Designing an antibody Fv against HypA

The surface this antibody covers consists mostly of strands and loops, with hydrophobic side chains, cysteines and a few charged residues among accessible backbone groups. It belongs to the hydrogenase maturation nickel metallochaperone HypA from Chloroflexota.

Target sequence, possibly one domain of the protein: MLDGNAIAGILYDLFSVEMTLAPVECAACGSISAVGRLLAFVESPGYVIRCPDCQGIIMRLAVTPGEIYLDVRGASYLCIPRKDQA

Starting antibody: VH: QVQLVQSGAEVKKPGASVKVSCRASGYTFTDSMISWVRQAPGQGLEWMGWINIELGKTDYSQKLQGRVTMTTDTSTNTVYMELRTLQSDDTAVYYCARKMIRSLNPELLFGLDVWGQGTTVTVSS VL: DVVMTQSPLSLPVTLGQPASISCRSSQSLEPSVMIAGLNWFQQGPGQSPRRLIYKASNRASGVPDRFSGSGSGTDFTLKISRVEAEDVGVYYCMQDFSRRYTFGGGTKVEIK

Antibody residues are labelled HC (heavy chain) or LC (light chain), and unlabelled ones belong to HypA. Numbering runs sequentially along each chain. All structures and mutation effects come from computation, not measurement. Each variant is built on and compared with the baseline, the best design so far.

1. With alanine in place of HC Leu55 and proline in place of LC Phe97, the complex is predicted to be less stable. In the baseline, the leucine rests against Ala28, and the phenylalanine's backbone hydrogen-bonds to that of Ile32. Alanine offers less surface, while proline restricts the backbone and lacks an amide hydrogen. Either could matter, but the variant cannot be placed reliably on HypA.

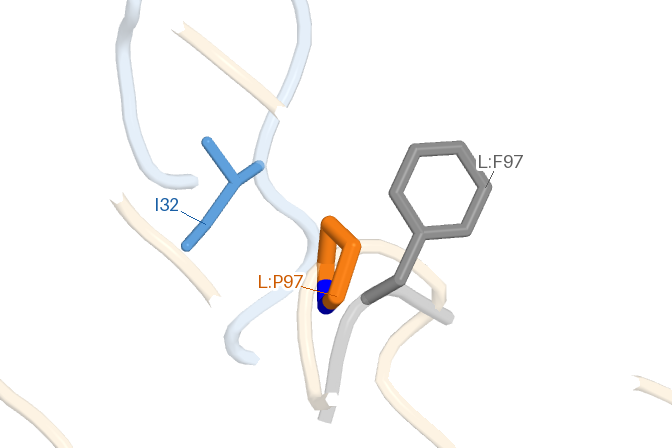
Proline in place of LC Phe97 near Ile32, with the old side chain gray, the new one orange and the target blue. In every panel, a dashed line is a polar contact in that particular model; only those that persist from model to model count as bonds in the text.

2. Once aspartate replaces HC Ile101 and tryptophan replaces LC Phe97, the antibody is expected to bind far more loosely. Both original residues bond through their backbones, to Ser76 and Ile32 respectively. A negative charge near Glu25 or the larger ring might disturb this arrangement, though no dependable structure emerges to tell.

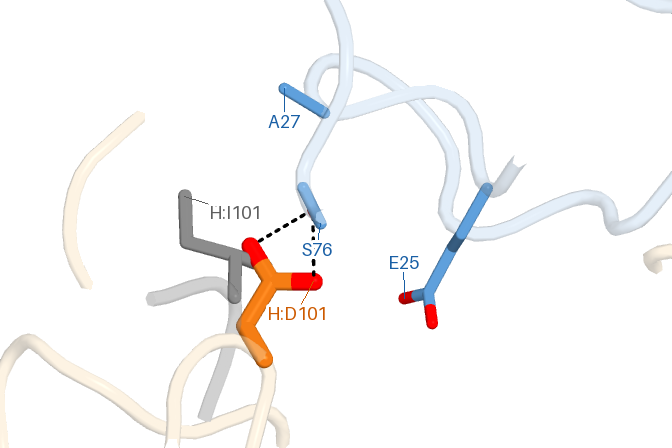
Aspartate in place of HC Ile101, with Glu25, Ala27 and Ser76.

3. For aspartate in place of HC Asn52 and histidine in place of HC Lys99, the computed result is a large loss of binding. The asparagine hydrogen-bonds to the backbone of Ala27 and Ala28, and the lysine forms a salt bridge with Glu25. Aspartate lacks the amide donor, and histidine is shorter than lysine and mostly neutral. Both interactions may suffer, although the variant's position is uncertain.

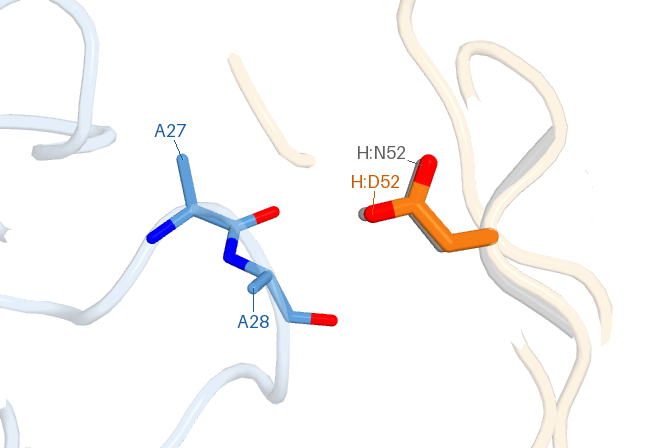
Aspartate in place of HC Asn52, overlaid on the baseline pose beside Ala27 and Ala28.

4. The antibody takes arginine in place of HC Ile101 and aspartate in place of HC Phe110, with little net effect on predicted binding. Arginine keeps the backbone bond to Ser76 and adds a hydrogen bond to the Ala27 backbone. Aspartate gives up the ring's contact with Tyr77 and sits near the similarly charged Glu25. A gain and a loss may be cancelling, and the baseline stands.

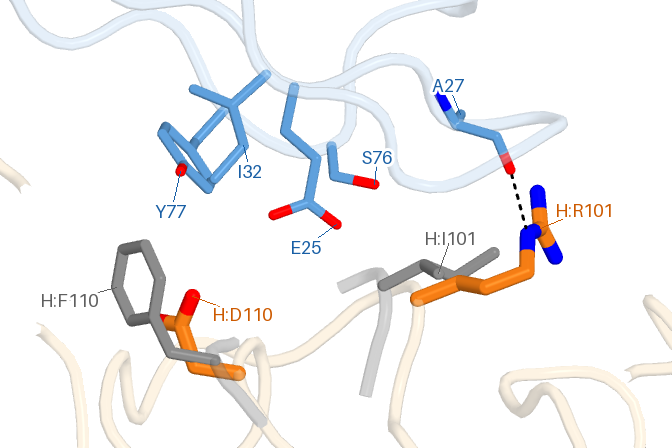
Arginine in place of HC Ile101 and aspartate in place of HC Phe110, with Glu25, Ala27, Ser76 and Tyr77.

5. Against the baseline, the variant with isoleucine in place of HC Met33 and asparagine in place of LC Asp96 ranks higher for predicted binding. Isoleucine meets Cys29 as methionine does, and asparagine, like aspartate, only grazes Gly30 and Ile32. These contacts do not explain the gain, which might reflect a less flexible side chain or a charge removed from the interface. Both mutations carry forward.

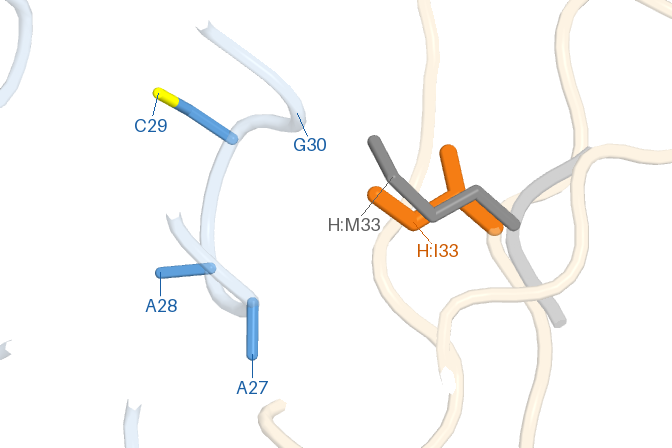
Isoleucine in place of HC Met33, with the target stretch from Ala27 to Gly30.

6. With aspartate in place of LC Glu30, the modelled interface is plausibly as stable as before. Glutamate has no lasting contact, whereas aspartate touches Ala34 and forms a salt bridge with Arg37. LC Ser32 also meets Pro23. New contacts need not bring a benefit, perhaps because pairing charges costs them hydration. The baseline keeps glutamate.

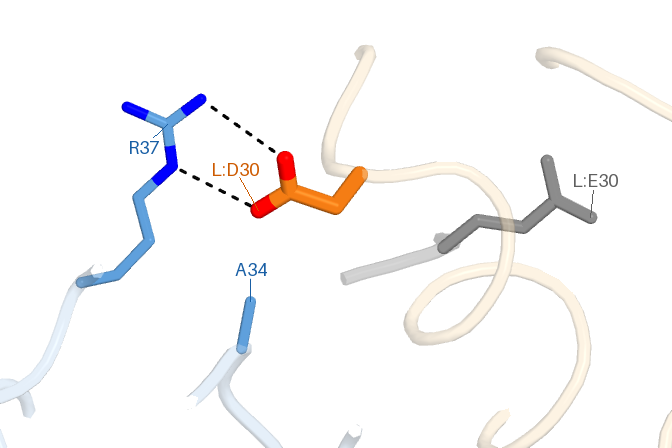
Aspartate in place of LC Glu30 near Ala34 and Arg37, with the old antibody overlaid on the new pose.

7. If arginine takes the place of HC Lys99, the complex is expected to be less stable. The salt bridge with Glu25 survives, arginine also touches Gly30, and LC Ser32 meets Pro23. The contacts leave the loss unexplained, though lysine's smaller charged tip may fit this site better.

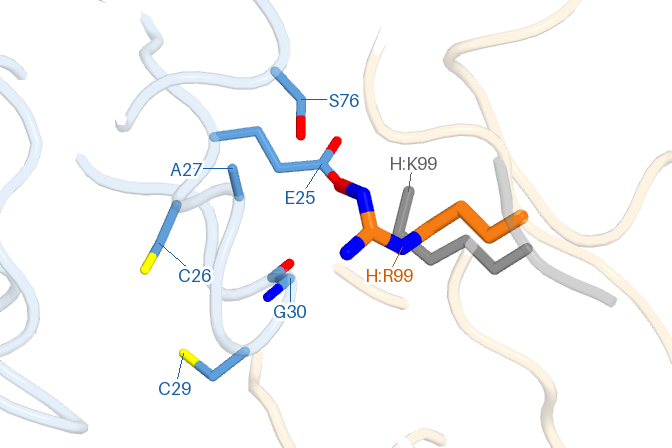
Arginine in place of HC Lys99, with target residues including Glu25 and Gly30.

8. With glycine in place of HC Ile101, the antibody is predicted to bind more loosely. The backbone bond to Ser76 persists, and HC Arg102 gains a hydrogen bond to the Arg73 backbone. The cost may instead lie in a more flexible CDR-H3 loop, which must give up more freedom on binding.

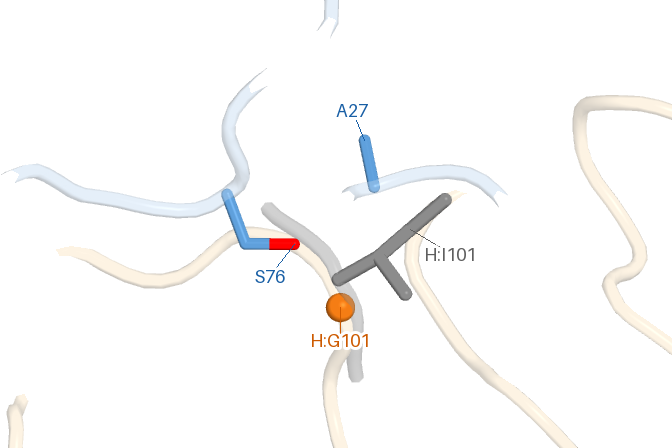
Glycine in place of HC Ile101, with Ala27 and Ser76.

9. For serine in place of LC Phe97, computed binding is about level with the baseline. Both residues make the same backbone bonds to Ser31 and Ile32, suggesting that the ring is dispensable. Elsewhere, HC Lys57 gains contact with Ala28 and Cys54, and LC Glu30 with Ala34. The mutation is not retained.

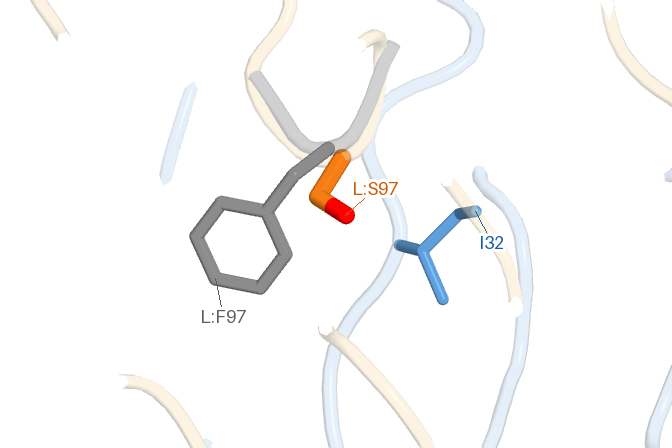
Serine in place of LC Phe97, beside Ile32.

10. Putting valine in place of LC Pro31 has no clear effect on predicted binding. Valine preserves proline's contacts with Ile32, Ser33 and Ala34 and also reaches Pro23, but LC Ser32 loses its hydrogen bond to the Leu21 backbone. The exchange appears even, and proline stays.

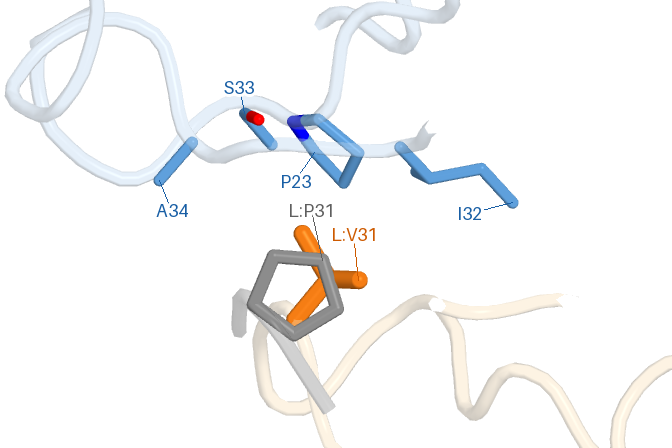
Valine in place of LC Pro31, with Pro23, Ile32, Ser33 and Ala34.

11. The variant with aspartate in place of LC Gly37 ranks below the baseline for predicted binding. Glycine scarcely reaches Ile32, whereas aspartate lies against this hydrophobic residue. LC Ser32 loses its bond to Leu21, and LC Arg99 loses its salt bridge and its own backbone's bond to Asp53. The added bulk and charge may displace the light-chain loops.

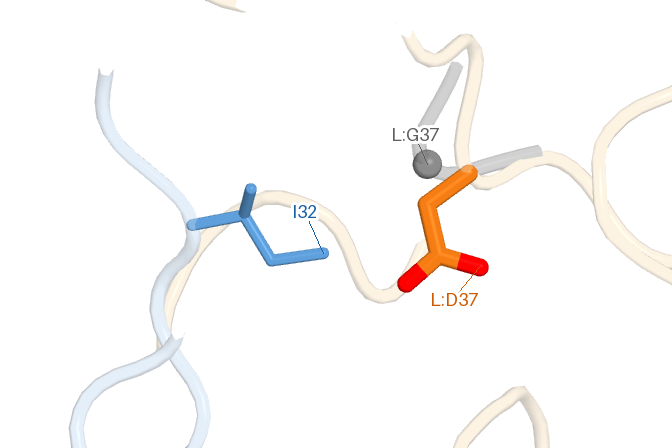
Aspartate in place of LC Gly37, beside Ile32.

12. With tyrosine in place of LC Arg99, the modelled interface is plausibly less stable. Tyrosine still lies against Cys29 and Asp53 but loses the salt bridge and hydrogen bonds to Asp53. The backbone bond between LC Phe97 and Ile32 also disappears. New contacts from HC Lys57 to Cys54 and LC Ser32 to Pro23 apparently cannot replace this polar network.

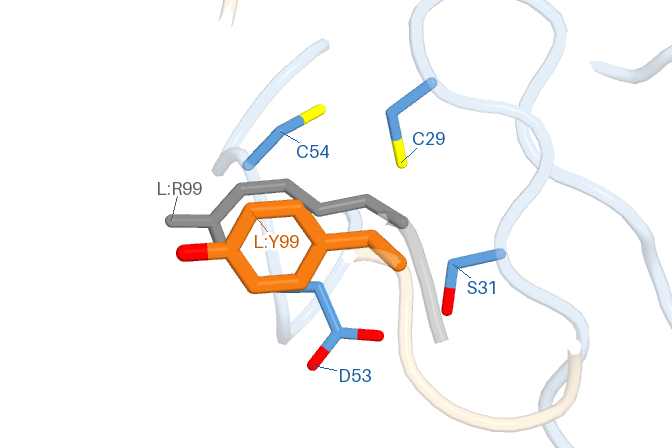
Tyrosine in place of LC Arg99, with Cys29, Ser31, Asp53 and Cys54.

13. Given glycine in place of LC Leu29 and aspartate in place of LC Glu30, the complex is predicted to be more stable. Neither leucine nor glycine holds a steady target contact, while aspartate newly engages Ala34 and forms a salt bridge with Arg37. HC Lys57 gains a hydrogen bond to the Cys54 backbone, and HC Ile101 meets Ala27. Since aspartate alone makes little difference in variant 6, glycine seems to contribute, perhaps by letting CDR-L1 settle differently. Both mutations join the baseline.

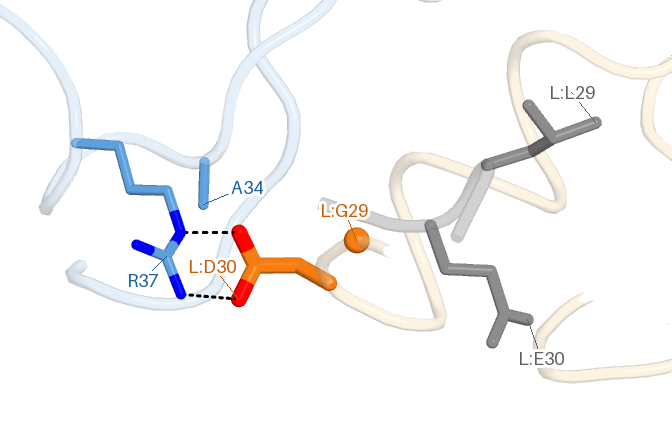
Glycine in place of LC Leu29 and aspartate in place of LC Glu30, with Ala34, Arg37 and the old antibody overlaid on the new pose.

14. Once leucine takes the place of HC Met100, the antibody is expected to bind more tightly. Either residue only brushes Glu25, so target contacts offer no explanation. Leucine may support the shape of CDR-H3 better, and it is carried forward.

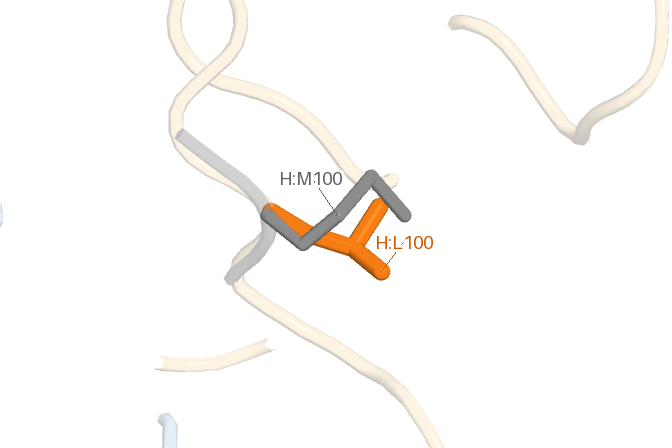
Leucine in place of HC Met100, with no target residue near enough to draw.

15. For lysine in place of HC Asn52 and aspartate in place of HC Phe110, the prediction is a large loss of binding. The mutations remove the amide that bonds to Ala27 and Ala28 and the ring that meets Tyr77, and no trustworthy complex results. The same aspartate is tolerated in variant 4, which casts suspicion on lysine, although arginine may compensate there.

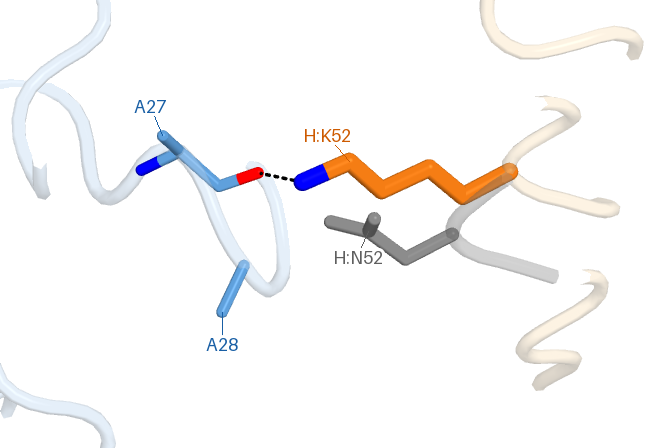
Lysine in place of HC Asn52, with Ala27 and Ala28.

16. The antibody receives tyrosine in place of HC Asn52, and predicted binding is severely impaired. The ring lies against Ala27 and Ala28 without asparagine's hydrogen bonds. HC Ile33 loses Cys29 and HC Lys57 loses Cys54, although LC Ala36 gains Pro23. In line with variants 3 and 15, this single mutation suggests that the site needs a small, neutral hydrogen-bond donor.

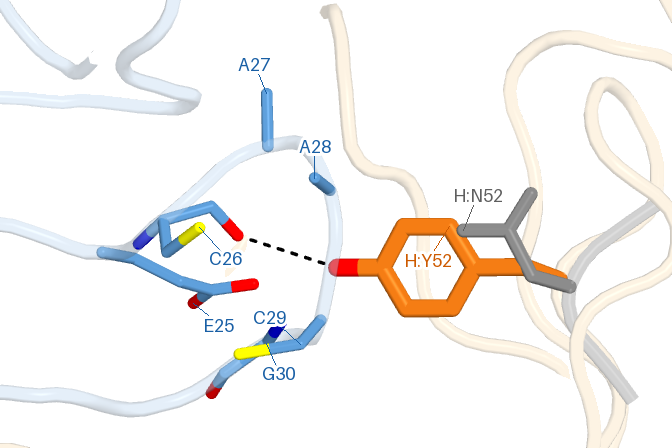
Tyrosine in place of HC Asn52 near Glu25 through Gly30, with the old antibody overlaid on the new pose.

17. Compared with the baseline, the variant with leucine in place of HC Arg102 and glycine in place of HC Leu109 ranks far lower for predicted binding. The original arginine only skims Arg73, while the original leucine rests on Tyr77. Lost hydrophobic contact or an altered loop could be responsible, but the variant's placement is unreliable and neither mutation is tested alone.

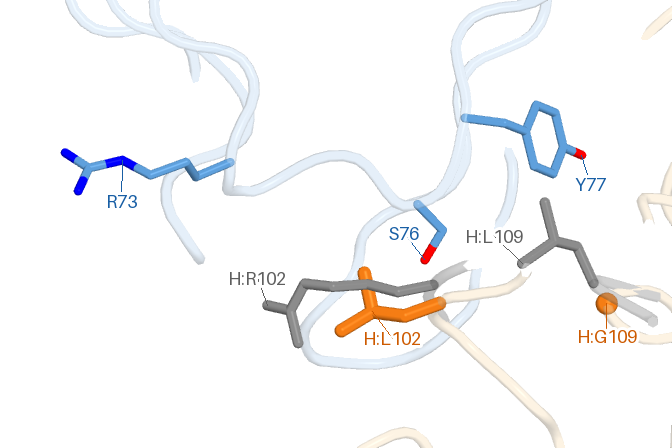
Leucine in place of HC Arg102 and glycine in place of HC Leu109, with Arg73, Ser76 and Tyr77.

The best design is variant 14, which carries HC Ile33 and HC Leu100 with LC Gly29, LC Asp30 and LC Asn96. Its predicted binding is far better than the starting antibody's, and its interface is modelled with moderate confidence.

Final antibody: VH: QVQLVQSGAEVKKPGASVKVSCRASGYTFTDSIISWVRQAPGQGLEWMGWINIELGKTDYSQKLQGRVTMTTDTSTNTVYMELRTLQSDDTAVYYCARKLIRSLNPELLFGLDVWGQGTTVTVSS VL: DVVMTQSPLSLPVTLGQPASISCRSSQSGDPSVMIAGLNWFQQGPGQSPRRLIYKASNRASGVPDRFSGSGSGTDFTLKISRVEAEDVGVYYCMQNFSRRYTFGGGTKVEIK

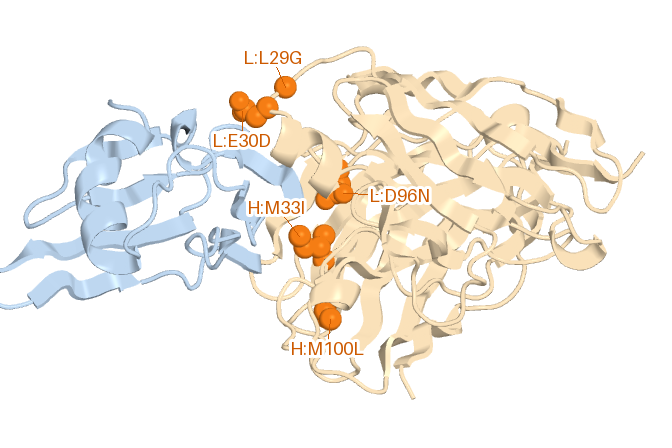
The final complex, with HypA pale blue, the antibody pale orange and the mutated side chains as orange spheres.

The predictions favor an antibody that hydrogen-bonds to HypA's backbone. The clearest preference is the small amide of HC Asn52 at Ala27 and Ala28. In the final model, HC Lys57, LC Ser32, LC Asn96 and LC Tyr101 also bond to target backbone. LC Phe97 does so through its own main chain, and serine serves about equally well there.

They also favor matched charges: HC Lys99 at Glu25, LC Arg99 at Asp53, and LC Asp30 at Arg37 when accompanied by LC Gly29. Hydrophobic side chains complete the interface, with HC Ile33 and HC Trp50 on Cys29, HC Leu55 on Ala28, and HC Leu109 and HC Phe110 on Tyr77. HC Leu100 is preferred to methionine despite minimal contact.

The predictions argue against replacing HC Asn52 with a bulky or charged residue, enlarging HC Lys99 to arginine, trading LC Arg99 for tyrosine, reducing HC Ile101 to glycine, or putting aspartate in place of LC Gly37.